Substitutions in a nanobody against an Actinomycetes ATP-binding protein

The target was an ATP-binding protein from Actinomycetes: MEVKIGVQHAPREIVLESGQTAEEIERTVAEALTGKSQLLSLVDEHGRRVVVPADRLAYVDIGEPSGRKVGFGAL

Starting nanobody (both chains are numbered sequentially): DVQLVESGGGLVQPGGSLRLSCAASGFTSSIRTMGWFRQAPGKEREFIGAILVAVGLPYYAISERGRFTISRDNSKNTLYLQMNSLRPEDTAVYYCAAATKLLFLSRDENKWQYWGQGTLVTVSS

Folding the sequences together gives this model.
């Protein structure tokens, strides 16, 4: 599942591929907004961690799985 | 398409309470955030707070924390704004909004895809 994170005052989105469901990601985001750490921490499919301070978040876009159609010639 | 219809506005005395409703209809399964804005006469529209639909977790603009409560009835696709201890400065048109993204304290109105027509709240002695 492709996740795009908008950060305040940043010119580019952070894009990551997550193995989590949309509901799991939403819960993680909600915990970042209400938790003492005030940090959003998401891990991509390769174990790489993306950490964003909650007060810097503008939005999170949880898209449909971003994949090319399976077929010869498609990427 | 999503339609949002606010209701519950009216005249209330200072110190009173009022509950606004926002009924959502149409293709509501794609909505991830619903929220409340208001616009007082002569002022710009201001963010009150929002709710993350799937987990039902509300959050608020710092200035509104404590008097206003946002909740949602999942079975009815209805968003609520409970307003307590109302003051004359709370007089405004209150708008419901919805977005297909998870939005956080966003004052950026172009991030919200769907808007209601507004319901007027007047707080006057």
């Amino acid at each position: 599942m492709e996740v795009k994170i908008g950060v305040q005052h940043a010119p580019r989105e952070i894009v990551l591929e997550s193995g989590q469901t949309a509901e799991e990601i939403e819960r993680t985001v909600a915990e970042a907004l209400t938790g003492k750490s005030q940090l959003l921490s998401l891990v991509d499919e390769h174990g790489r961690r993306v950490v964003v301070p909650a007060d810097r978040l503008a939005y999170v876009d949880i898209g449909e799985p971003s994949g090319r159609k399976v077929g010869f010639g498609a990427l | 398409d999503v339609q949002l219809v606010e209701s519950g506005g009216g005249l209330v005395q200072p110190g009173g309470s009022l509950r606004l409703s926002c009924a959502a209809s149409g293709f509501t399964s794609s909505i991830r955030t619903m929220g409340w804005f208001r616009q007082a006469p002569g002022k710009e529209r201001e963010f009150i707070g929002a709710i993350l639909v799937a987990v039902g977790l509300p959050y608020y603009a710092i200035s509104e924390r404590g008097r206003f409560t946002i909740s949602r009835d999942n079975s009815k696709n209805t968003l609520y704004l409970q307003m307590n201890s109302l003051r004359p400065e709370d007089t405004a048109v209150y708008y419901c909004a919805a977005a297909t993204k998870l939005l956080f304290l966003s004052r950026d109105e172009n991030k919200w895809q769907y808007w209601g027509q507004g319901t007027l709240v007047t707080v006057s002695s």

All statements about binding rest on predicted structures, with nothing measured.

1. Arg32Val, in CDR1, was predicted to diminish binding. The arginine had formed a salt bridge with target Glu26, rested against target Ile62 and hydrogen-bonded to its backbone. Valine can supply neither polar interaction, which may be why the variant could not be placed reliably on the target. The starting design remained the incumbent.

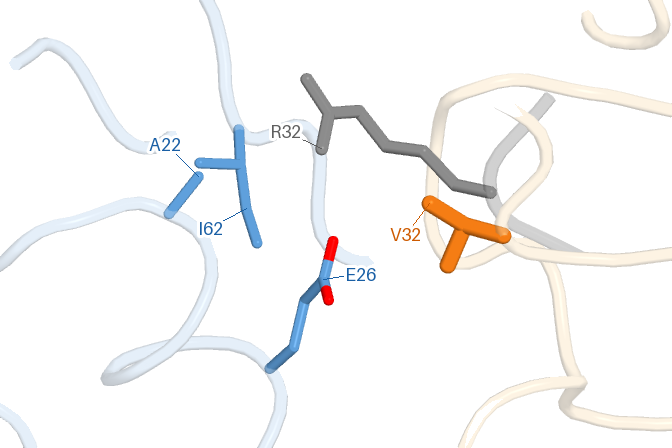
Arg32Val, with the old side chain in gray, the new one in orange and target Ala22, Glu26 and Ile62 in blue. The close-ups each come from a single predicted structure, whose polar contacts are dashed; some don't hold up in repeat predictions, and the text doesn't count them.

2. Ser106Asp, in CDR3, left computed binding about level. Serine had no stable contact, and aspartate only grazed target Ala58 and Tyr59. Elsewhere, binder Leu57 lost touch with target Ala30, and binder Leu102 with target Ile62. The substitution was not kept.

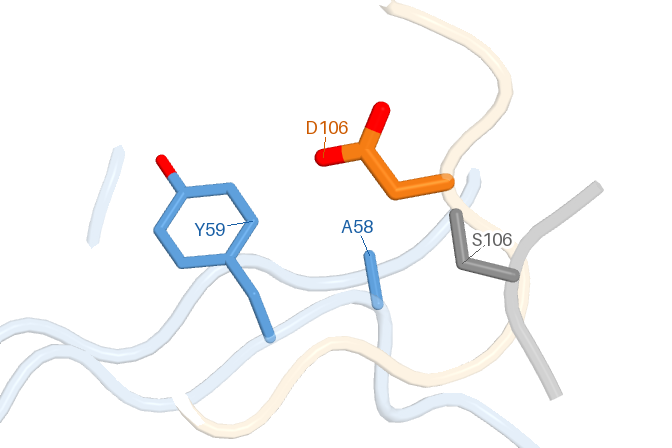
Ser106Asp beside target Ala58 and Tyr59.

3. Arg32Ala + Leu57Phe + Phe104Trp was disfavored by the calculation and dropped. Binder Leu57, in CDR2, had lain against target Ala30 and Thr34, while Phe104, in CDR3, had covered a largely hydrophobic patch formed by target Val29, Leu33 and Leu57 through Val60. No dependable complex emerged. The larger rings may have crowded these surfaces, but losing Arg32 could be explanation enough.

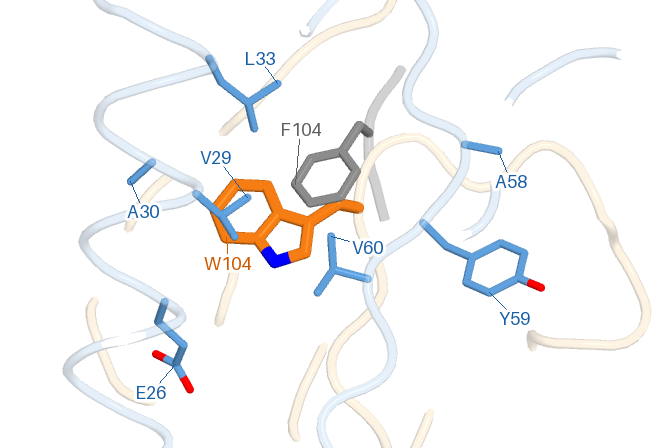
Phe104Trp among target residues including Val29, Leu33, Ala58 and Val60.

4. With Leu102Ile + Phe104Met, predicted binding was essentially unchanged, and the incumbent stayed. Both CDR3 positions retained their backbone hydrogen bonds, to target Val60 and Ala58 respectively, and most of their packing, although position 102 lost target Ile62 and position 104 lost target Val60. The patch apparently accepted other hydrophobic side chains of broadly similar size.

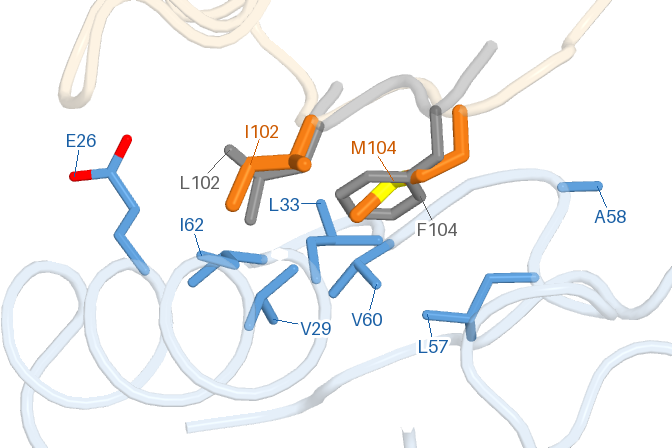
Leu102Ile + Phe104Met with target Val29, Leu33, Ala58, Val60 and Ile62.

5. Ala54Leu, in CDR2, was predicted to boost binding. Alanine had scarcely reached target Glu26, whereas leucine lay against both Ala22 and Glu26 on the target helix. The backbones of binder Leu54 and Val55 now hydrogen-bonded to that glutamate, and binder Leu52 also contacted it. This closer fit seems to have outweighed the loss of the salt bridge from binder Arg32. The variant became the incumbent.

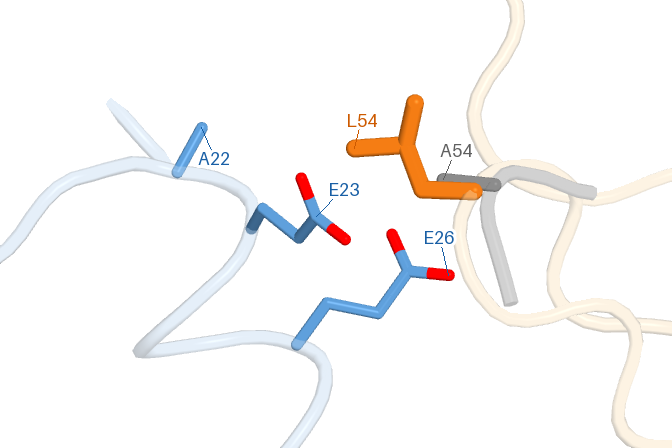
Ala54Leu beside target Ala22, Glu23 and Glu26.

6. Computed binding went down sharply with Val55Gly + Leu102Gln, which was discarded. Binder Val55 had leaned on target Glu26 and Arg27, and Leu102 had nestled among target Glu26, Val29, Val60 and Ile62. The variant had no reliable bound arrangement. Glycine removes a side chain and glutamine brings a polar amide into mostly nonpolar surroundings, so either could have been responsible.

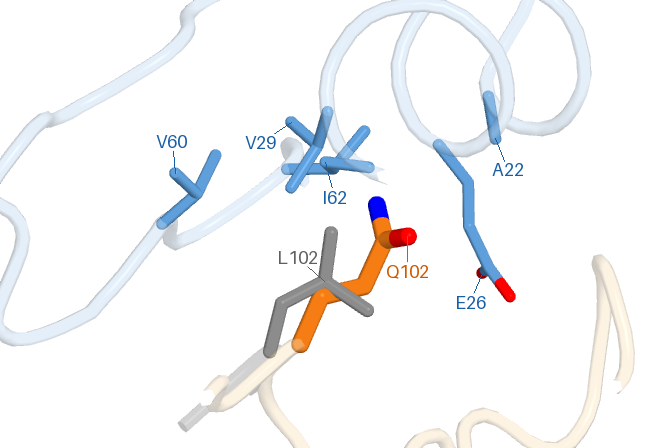
Leu102Gln laid onto the earlier design's pose, with target Glu26, Val29, Val60 and Ile62.

7. Leu57Ser made little difference to predicted binding and was not adopted. The binder's leucine had contacted target Ala30 and Thr34, while serine only brushed Ala30. That packing therefore seems to have contributed little: a visible contact need not be an important one.

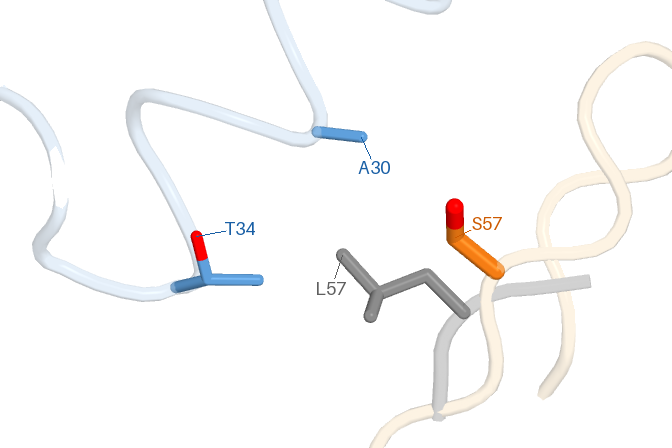
Leu57Ser near target Ala30 and Thr34.

8. The calculation favored Leu103Pro + Arg107Gly, and this CDR3 pair was carried forward. Position 103 stayed in marginal contact with target Ala58 and Tyr59, now also skimming Leu33, and position 107 had no stable contact either way. Elsewhere, binder Leu52 and Tyr59 reached target Leu33, and binder Arg32 regained its hydrogen bond to target Ile62, while binder Phe104 lost target Val60. A change in loop shape is plausible, though neither substitution can be credited alone.

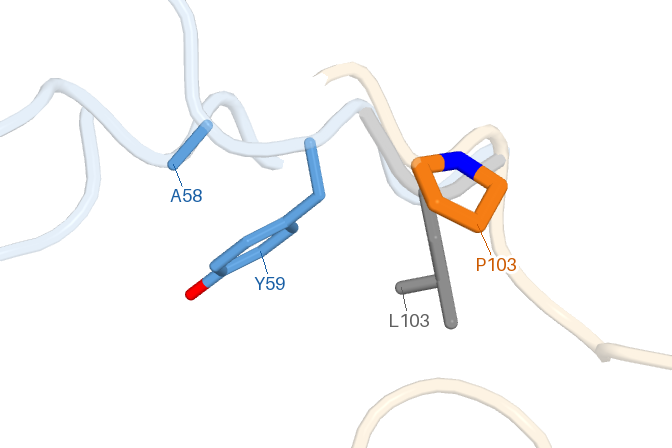
Leu103Pro beside target Ala58 and Tyr59.

9. Leu57Ser + Pro103Leu + Ser106Leu was predicted to bind far better and became the incumbent. Binder position 57 gave up target Thr34, the restored Leu103 remained peripheral, and Leu106 settled against target Leu33, where serine had made no lasting contact. Binder Arg32 lost its hydrogen bond, and binder Lys111 its contact with target Tyr59. Added hydrophobic cover for Leu33 is an appealing explanation, but the three substitutions were not separated in this background.

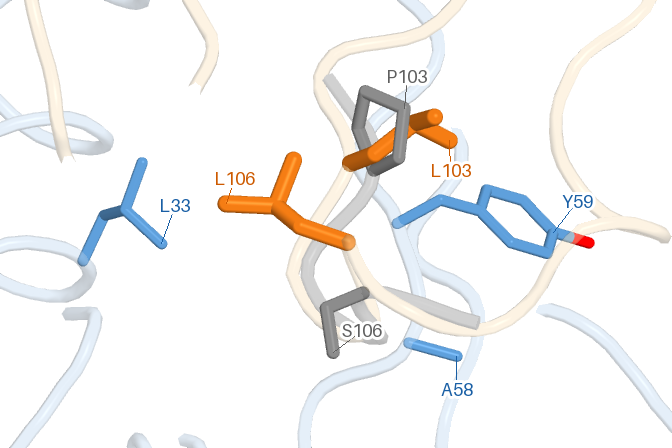
Pro103Leu + Ser106Leu with target Leu33, Ala58 and Tyr59.

10. Leu52Ile + Phe104Asn was predicted to bind far worse and was set aside. Asparagine kept the backbone hydrogen bond to target Ala58 and added a bond to the backbone of target Leu57, but lost the ring's contacts with target Val29, Ala32, Leu33 and Tyr59. In CDR2, position 52 lost target Glu26, and Leu54 and Val55 lost their hydrogen bonds to it, although the salt bridge from binder Arg32 returned. The new polar interactions apparently could not replace the hydrophobic burial and the CDR2 fit.

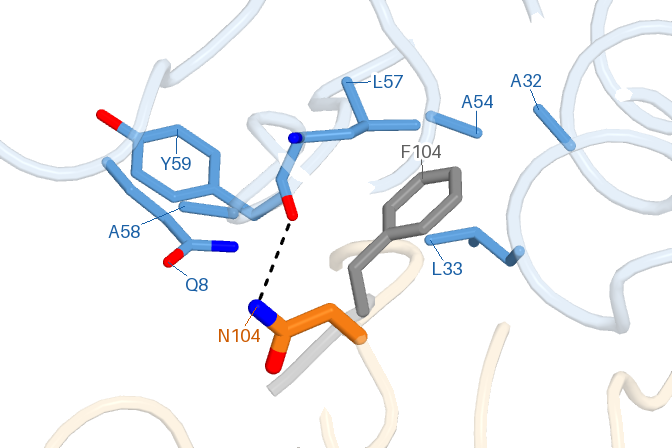
Phe104Asn among target Ala32, Leu33, Leu57, Ala58 and Tyr59.

11. Leu102Glu + Leu103Arg was strongly disfavored by the calculation, leaving the incumbent in place. No trustworthy complex was obtained. Binder Leu103 had been at the margin, whereas Leu102 had sat against target Val29, Val60 and Ile62. Burying a carboxylate there, next to target Glu26, is the likelier problem, although the arginine may have contributed.

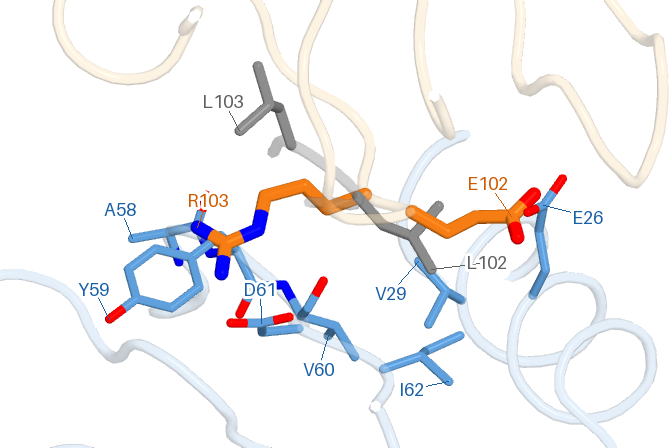
Leu102Glu + Leu103Arg laid onto the earlier design's pose, with target Glu26, Val29 and Ala58 through Ile62.

12. Computed binding went up with Pro58Thr + Gly107Arg, and both were kept, returning position 107 to its original residue. Neither this CDR3 site nor position 58 in CDR2 held a stable contact with the target before or after. The contacts do not explain the gain.

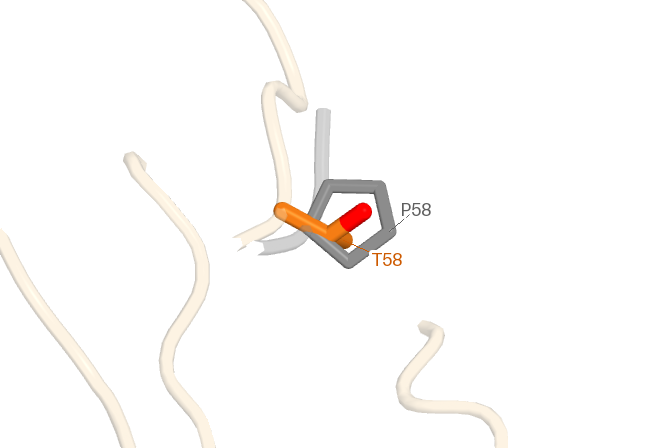
Pro58Thr, with no target residue close enough to be drawn.

13. Leu105Asn + Arg107Glu + Lys111Ala, all in CDR3, lowered computed binding and was not retained. Leu105 had rested on target Gln8 and Ala58, but asparagine made only glancing contact with Ala58. The other two positions had no persistent partners. Lost packing is the most direct reading, though the shift toward negative charge could also have mattered.

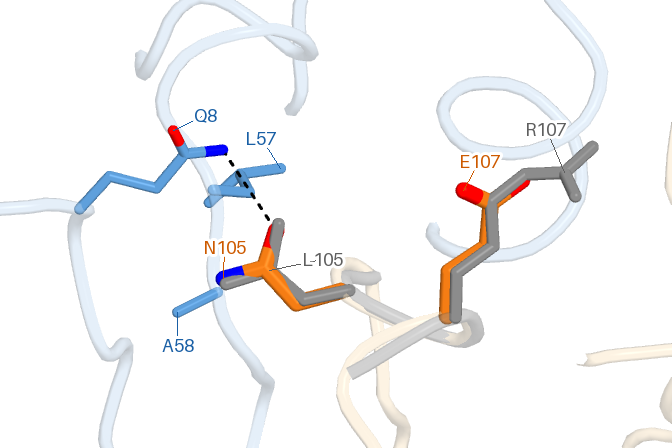
Leu105Asn + Arg107Glu with target Gln8, Leu57 and Ala58.

14. The CDR2 variant Leu52Val + Val55Ile was predicted to bind worse than the incumbent, which stayed. Ile55 reproduced valine's contacts with target Glu26 and Arg27, while Val52 kept target Glu26 but lost Ala30 and Leu33. This suggests, without isolating it, that position 52 needed leucine's reach along the helix.

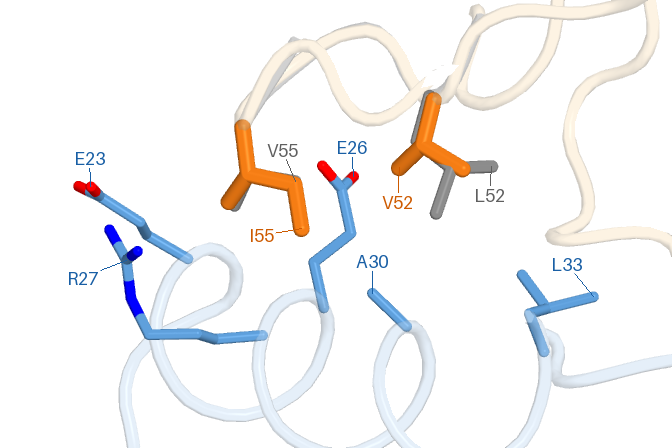
Leu52Val + Val55Ile beside target Glu26, Arg27, Ala30 and Leu33.

15. Leu102Lys sent computed binding steeply down and was rejected. Leucine had fitted between the target's helix and strand, and with lysine no convincing placement was found. Together with the glutamine and glutamate variants, this single substitution suggests that the site around target Val29, Val60 and Ile62 resisted polar side chains whatever their charge.

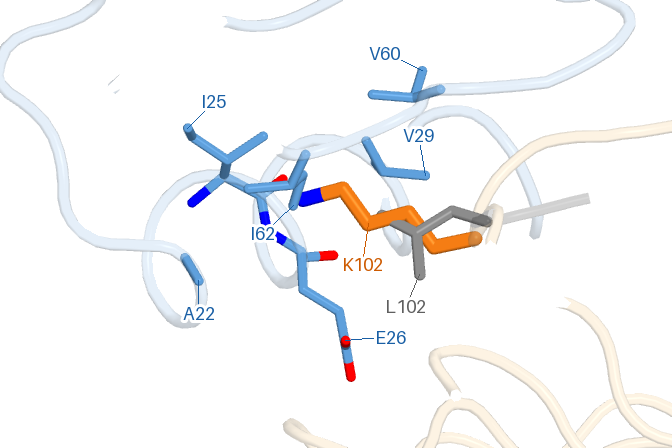
Leu102Lys laid onto the earlier design's pose, with target Glu26, Val29, Val60 and Ile62.

16. Lys101Tyr, in CDR3, was predicted to diminish binding and was dropped. Like lysine, tyrosine lay against target Tyr59 and Asp61, but the binder's own Tyr59 lost its contacts with target Leu33 and Thr34. That indirect loss, or the removal of a positive charge beside Asp61, may account for the result.

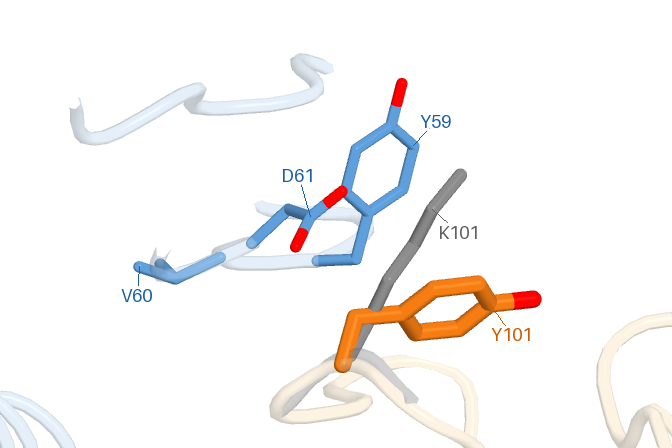
Lys101Tyr beside target Tyr59, Val60 and Asp61.

17. Computed binding held roughly steady with Lys101Arg, so the incumbent was unchanged. Arginine preserved the contacts with target Tyr59 and Asp61 and formed a salt bridge with the latter, while binder Leu54 gained target Glu23. Salt bridges often repay little more than the cost of displacing water, which may have been the case here.

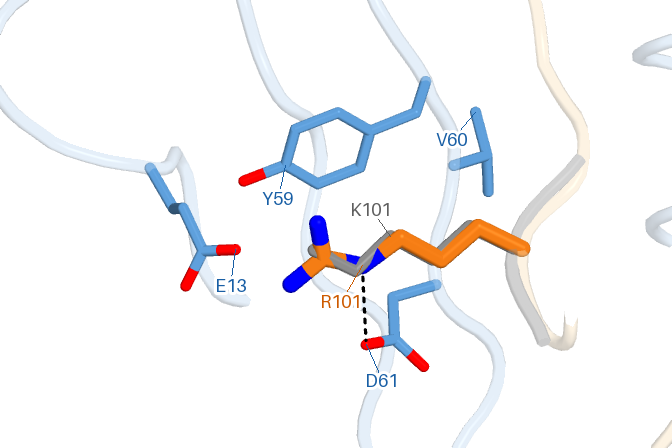
Lys101Arg with target Glu13, Tyr59, Val60 and Asp61.

The best design overall was variant 12, which differed from the start by Ala54Leu + Leu57Ser + Pro58Thr + Ser106Leu and was predicted to bind far better, with a confidently modelled interface: DVQLVESGGGLVQPGGSLRLSCAASGFTSSIRTMGWFRQAPGKEREFIGAILVLVGSTYYAISERGRFTISRDNSKNTLYLQMNSLRPEDTAVYYCAAATKLLFLLRDENKWQYWGQGTLVTVSS

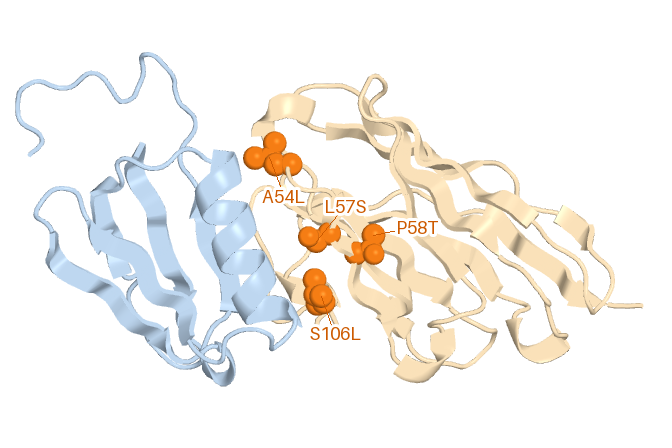
The final complex, with the target in pale blue, the binder in pale orange and side chains that differ from the start as orange spheres.

The predictions favored a binder that covered the hydrophobic surface between the target's helix and strand. In CDR3, Leu102 and Phe104 filled that surface while their backbones paired with target Val60 and Ala58; isoleucine and methionine were tolerated in their place. Beside them, the preferred designs had leucine at 105 and a positive side chain at 101, near target Asp61. In CDR2, Leu52, Leu54, Val55 and Tyr59 lined the target helix with nonpolar contacts, supported by backbone hydrogen bonds to target Glu26. Binder Ser57, Thr58 and Leu106 arrived in favored combinations but had no stable contacts in the final model, so their individual value remained uncertain.

The calculations argued against polar or charged residues at binder position 102, tyrosine at 101 and, at least in the starting design, replacing Arg32 with a small nonpolar residue. Combinations that shortened Leu52, put asparagine at 104 or 105, or enlarged Phe104 to tryptophan were also disfavored.